# A helical minibinder against an MmcQ/YjbR family protein

The starting design, a 72-residue minibinder, laid its first helix across an MmcQ/YjbR family DNA-binding protein from Bacteroidota.

Target: MSPAETLYHQIAAELPDAVESKMFGAKCLKAPNGKALAMYWKDCMVFKLTGDAAAAALSLDGAQVFTPMDNRPMNGWILVPFDYAERWKGLAEEALAYVRQIEK

Starting design: DEEETATIRDLIDKLKIYFAIYFDDEDDEDVDKATKRRIEKALSSMERLLRENGLPGVKEAIEALKRLLSAN

Computed backbone of the complex, before any changes:
Amino acid sequence: MSPAETLYHQIAAELPDAVESKMFGAKCLKAPNGKALAMYWKDCMVFKLTGDAAAAALSLDGAQVFTPMDNRPMNGWILVPFDYAERWKGLAEEALAYVRQIEK
Amino acid sequence: DEEETATIRDLIDKLKIYFAIYFDDEDDEDVDKATKRRIEKALSSMERLLRENGLPGVKEAIEALKRLLSAN
Repeated sequence: MSPAETLYHQIAAELPDAVESKMFGAKCLKAPNGKALAMYWKDCMVFKLTGDAAAAALSLDGAQVFTPMDNRPMNGWILVPFDYAERWKGLAEEALAYVRQIEK
Repeated sequence: DEEETATIRDLIDKLKIYFAIYFDDEDDEDVDKATKRRIEKALSSMERLLRENGLPGVKEAIEALKRLLSAN
């Protein structure tokens, strides 16, 4: 298991009320309302963010709006590379706070 | 061909995470249940098709998913 995936699982275990899950086999973290707050992708994490938290995440070198399929950016989903792994837990906390407010 | 198989597996992984996010973002929208089920079936069949039948079977499933993407 890579250091990135190890950290992903550690964050999942430390994040209050979040649960580790899968959607179509893709690893994700879910809020209590069932909404995904983060994904694990190829030694990166991808966070569902808005407002200032999204802007701050995008300012990190190598971060980007997640675009796994060409020309189809997934707005609000920010890929953050392992180079900024020390930021991952804080970003997950921001994402959890955000997605809990969206719906039940 | 190992290079082509690796390319197809990468595309499968991209399609899986794309639709995972797409349905999570749209699960409070009026997503047609029949279309969602067709996508789920296609995604789940691709790994089996690659394992059992190789590239031709999985390429057909990928093209079906790409057509659904173009419809949106």

Binder I17 and I21 rested on a hydrophobic surface formed largely by target M39, W41, F66, M74 and W77. Binder helices 1 and 2 flanked target F24, a loop residue, while helix 3 reached target R72. All structures and outcomes here came from comparing computed models, and none was measured. Each step altered the current lead, the best design up to that point.

## The hydrophobic surface and its rim

Step 1 was D10E+L43I. Binder D10 had formed a salt bridge with target K42, and L43 had lain against target F24. Predicted affinity was similar to that of the starting design, which remained the lead. E10 found no lasting partner and I43 only grazed F24, but binder A20 and K36 now met that ring, perhaps compensating.

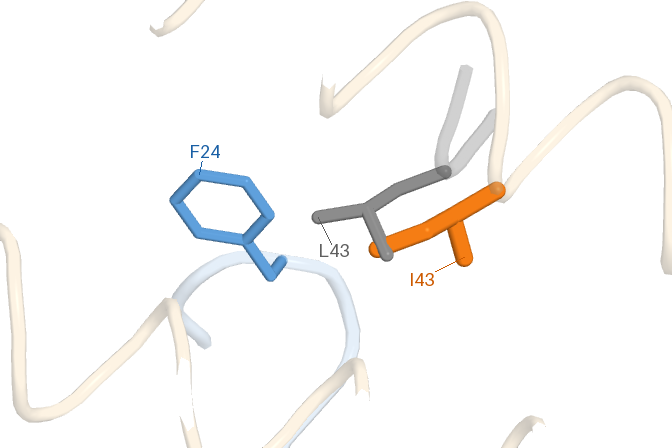
L43I beside target F24, with the old side chain gray, the new one orange and target residues blue. The close-ups each come from a single predicted structure, whose polar contacts are dashed; the text counts only contacts that most of the models share.

Step 2 introduced I17W+F19M. Binder I17 had contacted target A26, M39, W41, F66 and P68, whereas F19 had only brushed target F24. The variant was predicted to be a far weaker binder and was dropped. It could not be placed reliably on the target. Tryptophan may have been too large for the enclosed site at 17, although F19M could have contributed.

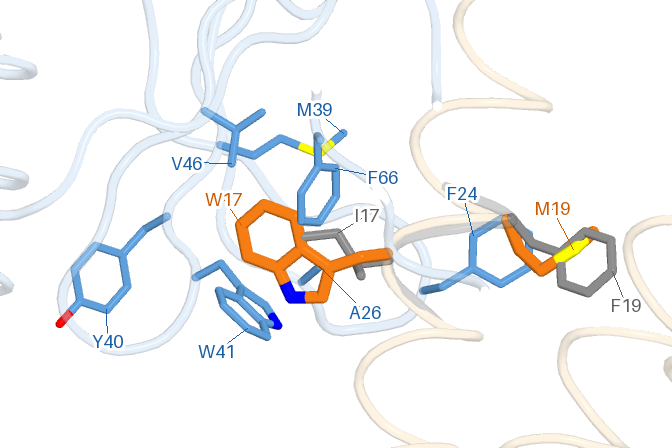
I17W+F19M with target F24, A26, M39, W41 and F66 among the residues drawn.

Step 3 tried K14M+I21T. Binder K14 had leaned on target W41 and P68, and I21 on target M39, F66, M74 and W77. The outcome was a large loss in modelled engagement, and the lead stood. M14 left W41 for target M69, while T21 kept the same neighbors. Threonine probably covered them less fully, but the shift at 14 may have mattered too.

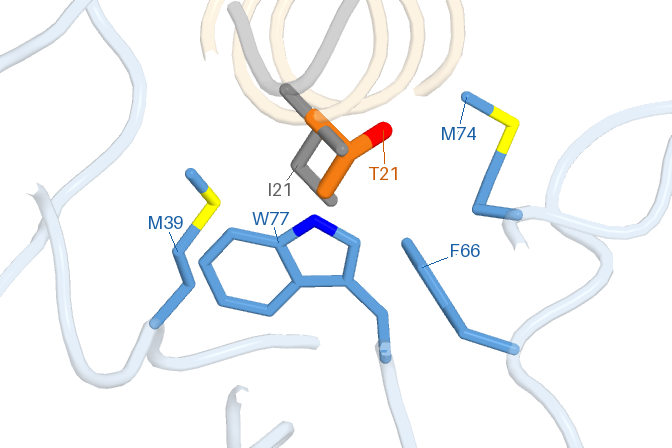
I21T among target M39, F66, M74 and W77.

## The end of helix 1 and the adjoining loop

Step 4 was D24N+E26I. Binder D24 had touched target M23 and hydrogen-bonded with target K35 and A36, while E26 had no lasting contact. This variant was a stronger predicted binder and became the current lead. N24 kept both hydrogen bonds, the backbone of I26 added one to K35, and binder D13 paired with target K42. Shedding two negative charges from an acidic stretch may have helped the loop settle.

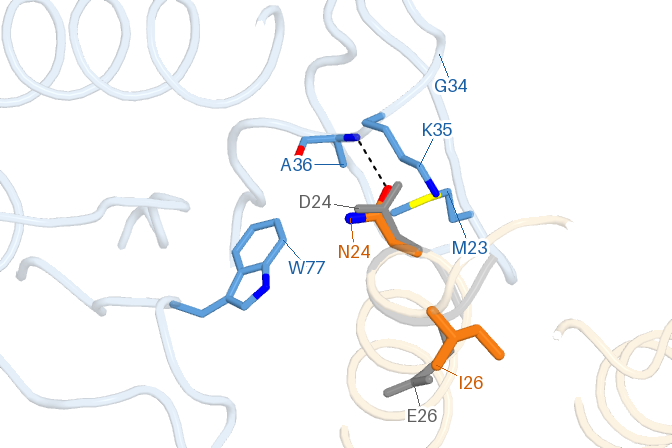
D24N+E26I near target M23, K35, A36 and W77.

## Around target F24

Step 5 made I39M+E40M in helix 2, where both original residues had rested on target F24. The computed hold became much looser, and the pair was discarded. M40 still reached the ring, but M39 did not, and two salt bridges elsewhere disappeared. Flexible methionine may have supported the helix packing less well than branched isoleucine.

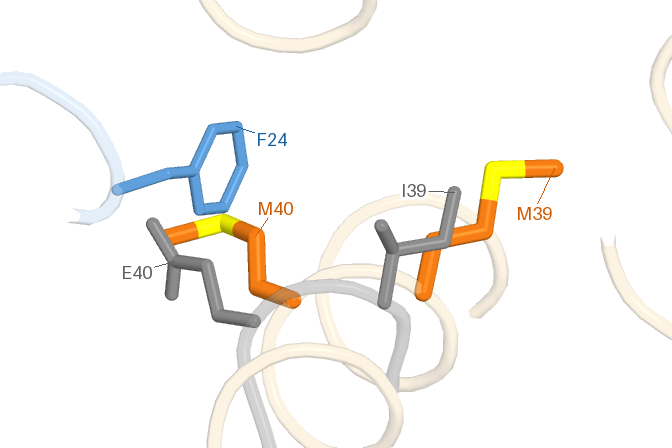
I39M+E40M beside target F24.

Step 6 combined A20Q+D28Y+L69H. Binder A20 had touched target M23 and F24, D28 had paired with target K35 and touched K104, and L69 had lain against target R72. Predicted affinity was far lower, so the lead was unchanged. Q20 reached target A26, C28 and M39, and H69 hydrogen-bonded to R72, but Y28 made no lasting contact. Binder I17 lost A26, suggesting that glutamine crowded a closely fitted spot, though the lost salt bridge offered another explanation.

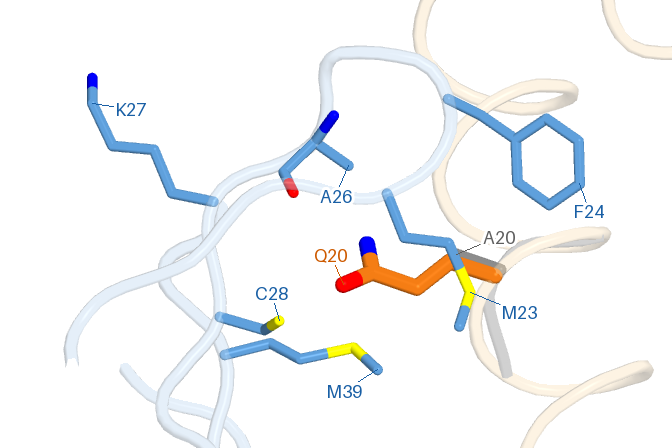
A20Q among target M23, F24, A26, C28 and M39.

Step 7 was K16W+I21F+E40W. Binder K16 had skimmed target M23 and F24, I21 had occupied the hydrophobic surface, and E40 had touched F24. The variant was expected to bind far more weakly and was set aside. No dependable bound arrangement emerged. Three large rings together probably exceeded the available room.

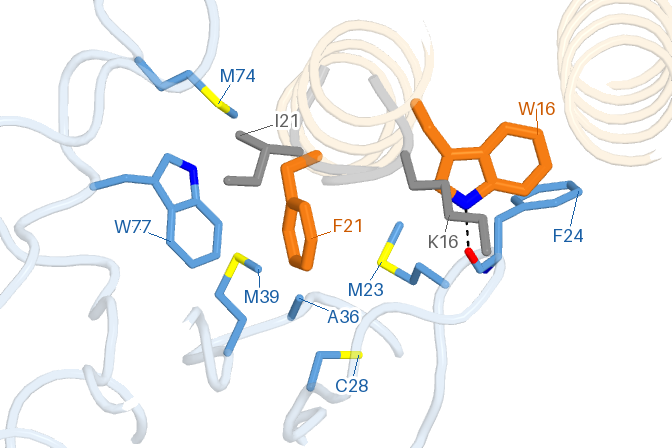
K16W and I21F with target M23, F24, M39, M74 and W77.

Step 8 introduced F23W+E40L at two binder positions that had both contacted target F24. Modelled engagement suffered a large loss, and neither replacement was kept. W23 scarcely reached the ring, L40 lost it, and contacts with target K42, P68 and M69 vanished. A poorer fit around F24 may have displaced helix 1.

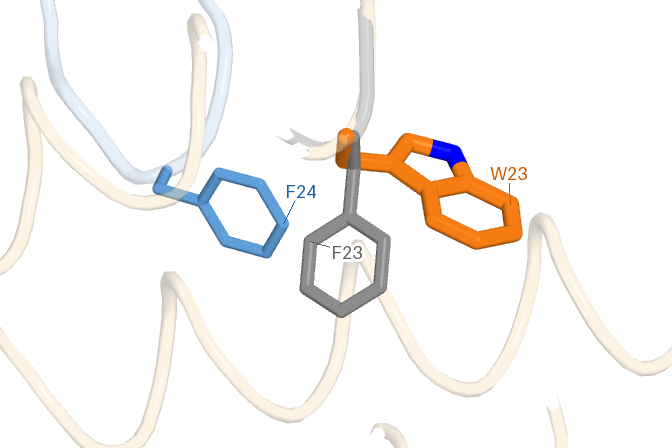
F23W beside target F24.

Step 9 combined K14R+K16R+S70E. Binder K14 had lain on target W41 and P68, K16 had skimmed target M23 and F24, and S70 had grazed target R72. The result was a stronger predicted binder, which took over as the current lead. R14 and E70 kept their predecessors' contacts, while R16 settled against target F24 and G25 and hydrogen-bonded to the F24 backbone. Arginine's reach and multiple donors plausibly suited this loop, although its contribution was not isolated.

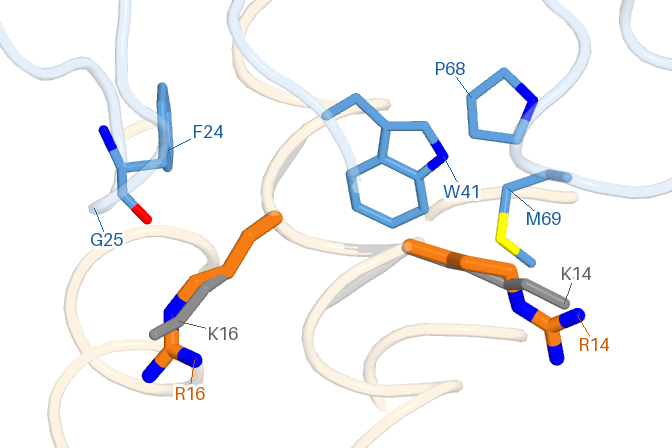
K14R and K16R with target F24, G25, W41, P68 and M69.

Step 10 was L43F+G54N. Binder L43 had touched target F24, and G54 had sat in a loop without lasting target contact. The computed hold tightened, and both replacements were carried forward. F43 met F24, binder A20 lost it, and N54 stayed unengaged. Contact between two aromatic rings was the likelier cause, though N54 might have steadied the binder's fold.

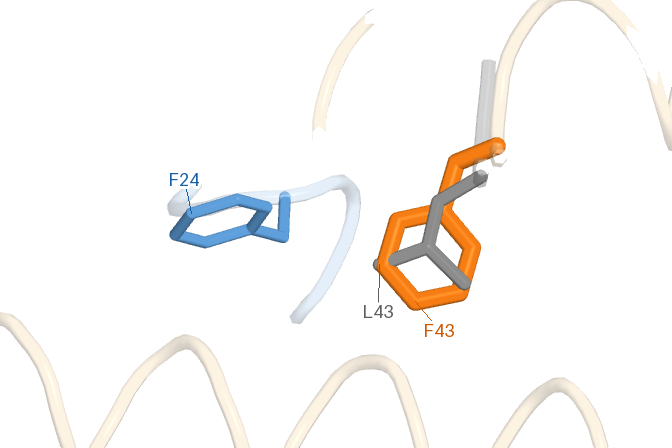
L43F beside target F24.

## Along the face of helix 1

Step 11 tried I17L+I21H, replacing the two binder isoleucines on the hydrophobic surface. Predicted affinity was similar, and the lead was retained. L17 lost only target P68, while H21 kept target M74 and W77 but lost M39 and F66. The contacts did not explain this tolerance, although binder A20 now covered M39.

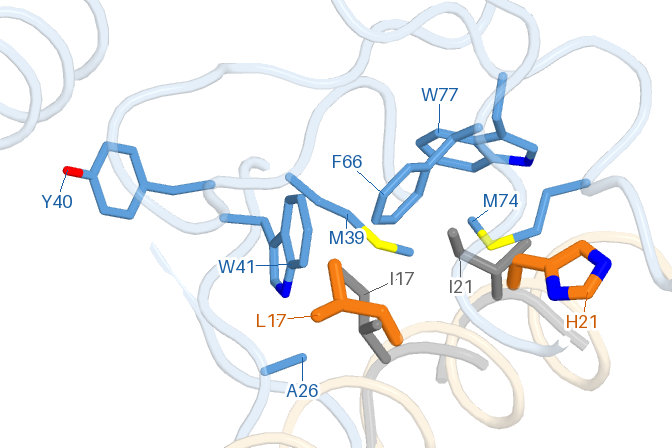
I17L+I21H among target A26, M39, W41, F66, M74 and W77.

Step 12 introduced D13F+R16V. Binder D13 had touched target W41 and paired with K42, and R16 had gripped the target's F24 loop. The variant was the weaker predicted binder and was not adopted. F13 lay against W41 and K42, and V16 against target F24 and A26, but neither side chain could make the former polar bonds. Binder R14 also came close to K42, suggesting repulsion no longer offset by aspartate.

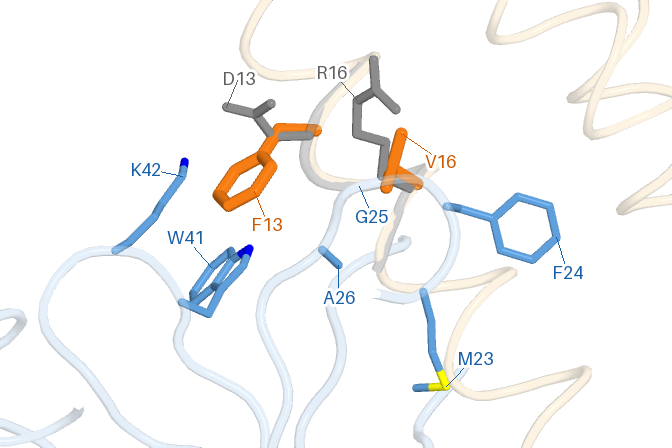
D13F+R16V with target F24, G25, A26, W41 and K42.

## The loop and helix 2

Step 13 was I26M+E40S. Binder I26 by then only grazed target K35, and E40 rested on target F24. Modelled engagement was essentially unchanged, and the lead stayed. M26 hydrogen-bonded to K35 through its backbone, and S40 still touched F24. Apparently neither original side chain was essential.

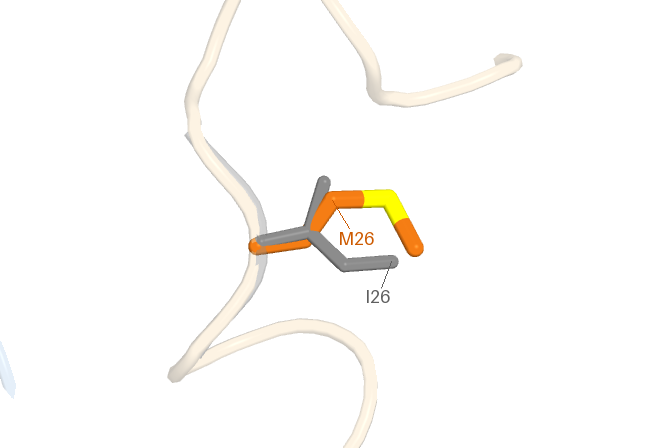
I26M, with no target residue near enough to be drawn.

Step 14 combined N24D+A34K+A42T. Binder N24 had touched target M23 and bonded with K35 and A36, while A34 and A42 had no lasting target contact. The variant was an equally effective binder in the prediction and was not taken up. D24 reproduced the asparagine's contacts, and the other two remained unengaged. This hinted that the gain in step 4 owed more to E26I than to D24N.

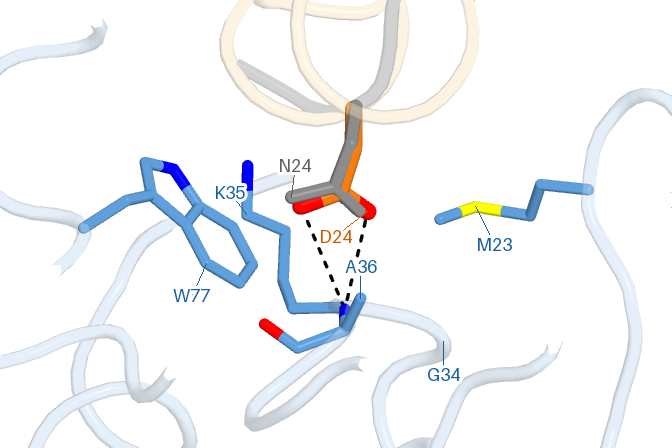
N24D near target M23, K35, A36 and W77.

## The edges of the site

Step 15 made F23Y+L69V. Binder F23 had rested on target F24, and L69 on target M69 and R72. The computed hold grew tighter, making this the current lead. Y23 kept F24, and V69 stayed against R72 and gained a backbone hydrogen bond to it, while binder Y18 lost target P68 and R72. The smaller valine may have let helix 3 approach more closely, but the tyrosine could share the credit.

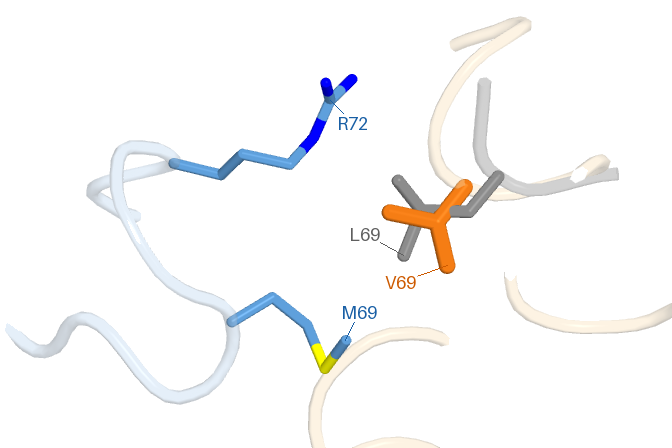
L69V beside target M69 and R72.

Step 16 was Y18K+V69T. Binder Y18 had covered target M69 and M74, and V69 had held target R72. Predicted affinity was lower, and the pair was rejected. K18 still touched both methionines but brought a positive charge near R72, while T69 lost contact. Repulsion and the loss of nonpolar packing probably both counted.

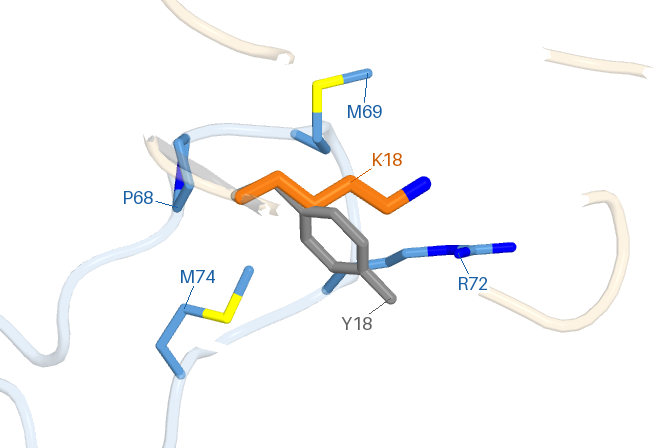
Y18K among target P68, M69, R72 and M74.

Step 17 tried D13E+K36R. Binder D13 had contacted target W41 and K42, and K36 had touched target F24. The variant was predicted to be neither stronger nor weaker, leaving the lead in place. E13 kept W41 but lost the salt bridge, and R36 kept F24. That bridge therefore seemed dispensable when the negative charge remained.

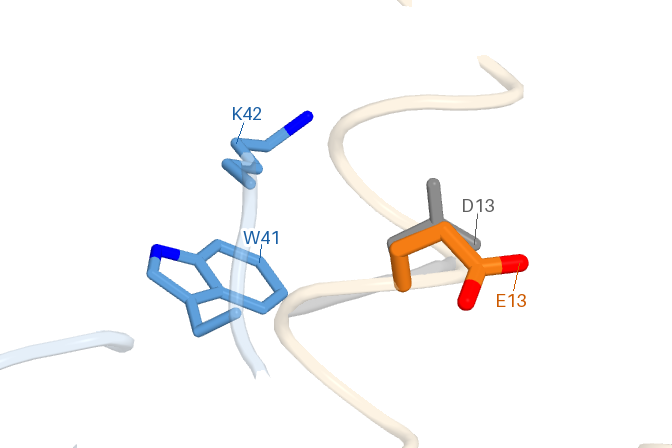
D13E beside target W41 and K42.

## What the target favors

The best design was the product of step 15, carrying K14R+K16R+F23Y+D24N+E26I+L43F+G54N+L69V+S70E. Its interface was modelled with confidence, and its predicted binding far exceeded that of the start.

Final design: DEEETATIRDLIDRLRIYFAIYYNDIDDEDVDKATKRRIEKAFSSMERLLRENNLPGVKEAIEALKRLVEAN

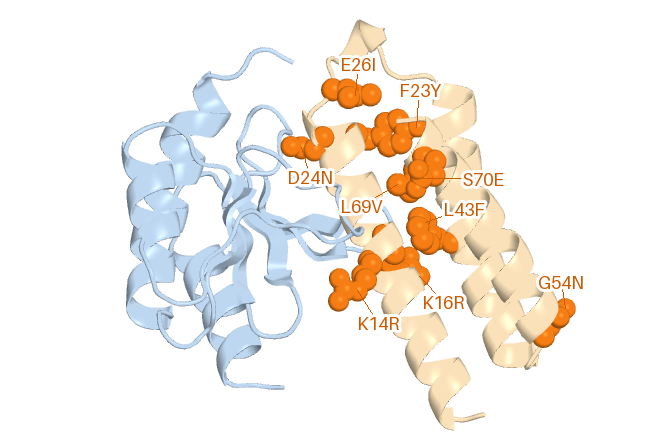
The final complex, with the target pale blue, the binder pale orange and side chains differing from the start as orange spheres.

The predictions favored medium-sized side chains at binder 17 and 21, over target M39, W41, F66, M74 and W77. Isoleucine served at both, and a leucine and histidine pair was tolerated. Around target F24, they favored aromatic residues at binder 23 and 43, isoleucine at 39, a small residue at 20, and arginine at 16 to reach the loop's backbone.

At the rim, the models preferred an acid at binder 13 near target K42 and lysine or arginine at 14 against target W41. Asparagine or aspartate at 24 bonded with target K35 and A36, and a nonpolar residue suited 26. Binder D25, never varied, paired with target K48. Tyrosine at 18 and valine at 69 suited the target's M69 and R72 edge.

Features to avoid, each seen only alongside other replacements, were tryptophan at binder 16, 17 or 23, threonine or phenylalanine at 21, large hydrophobic residues at 40, and a positive charge at 18. Extra bulk or hydrophobicity alone did not reliably improve predicted binding.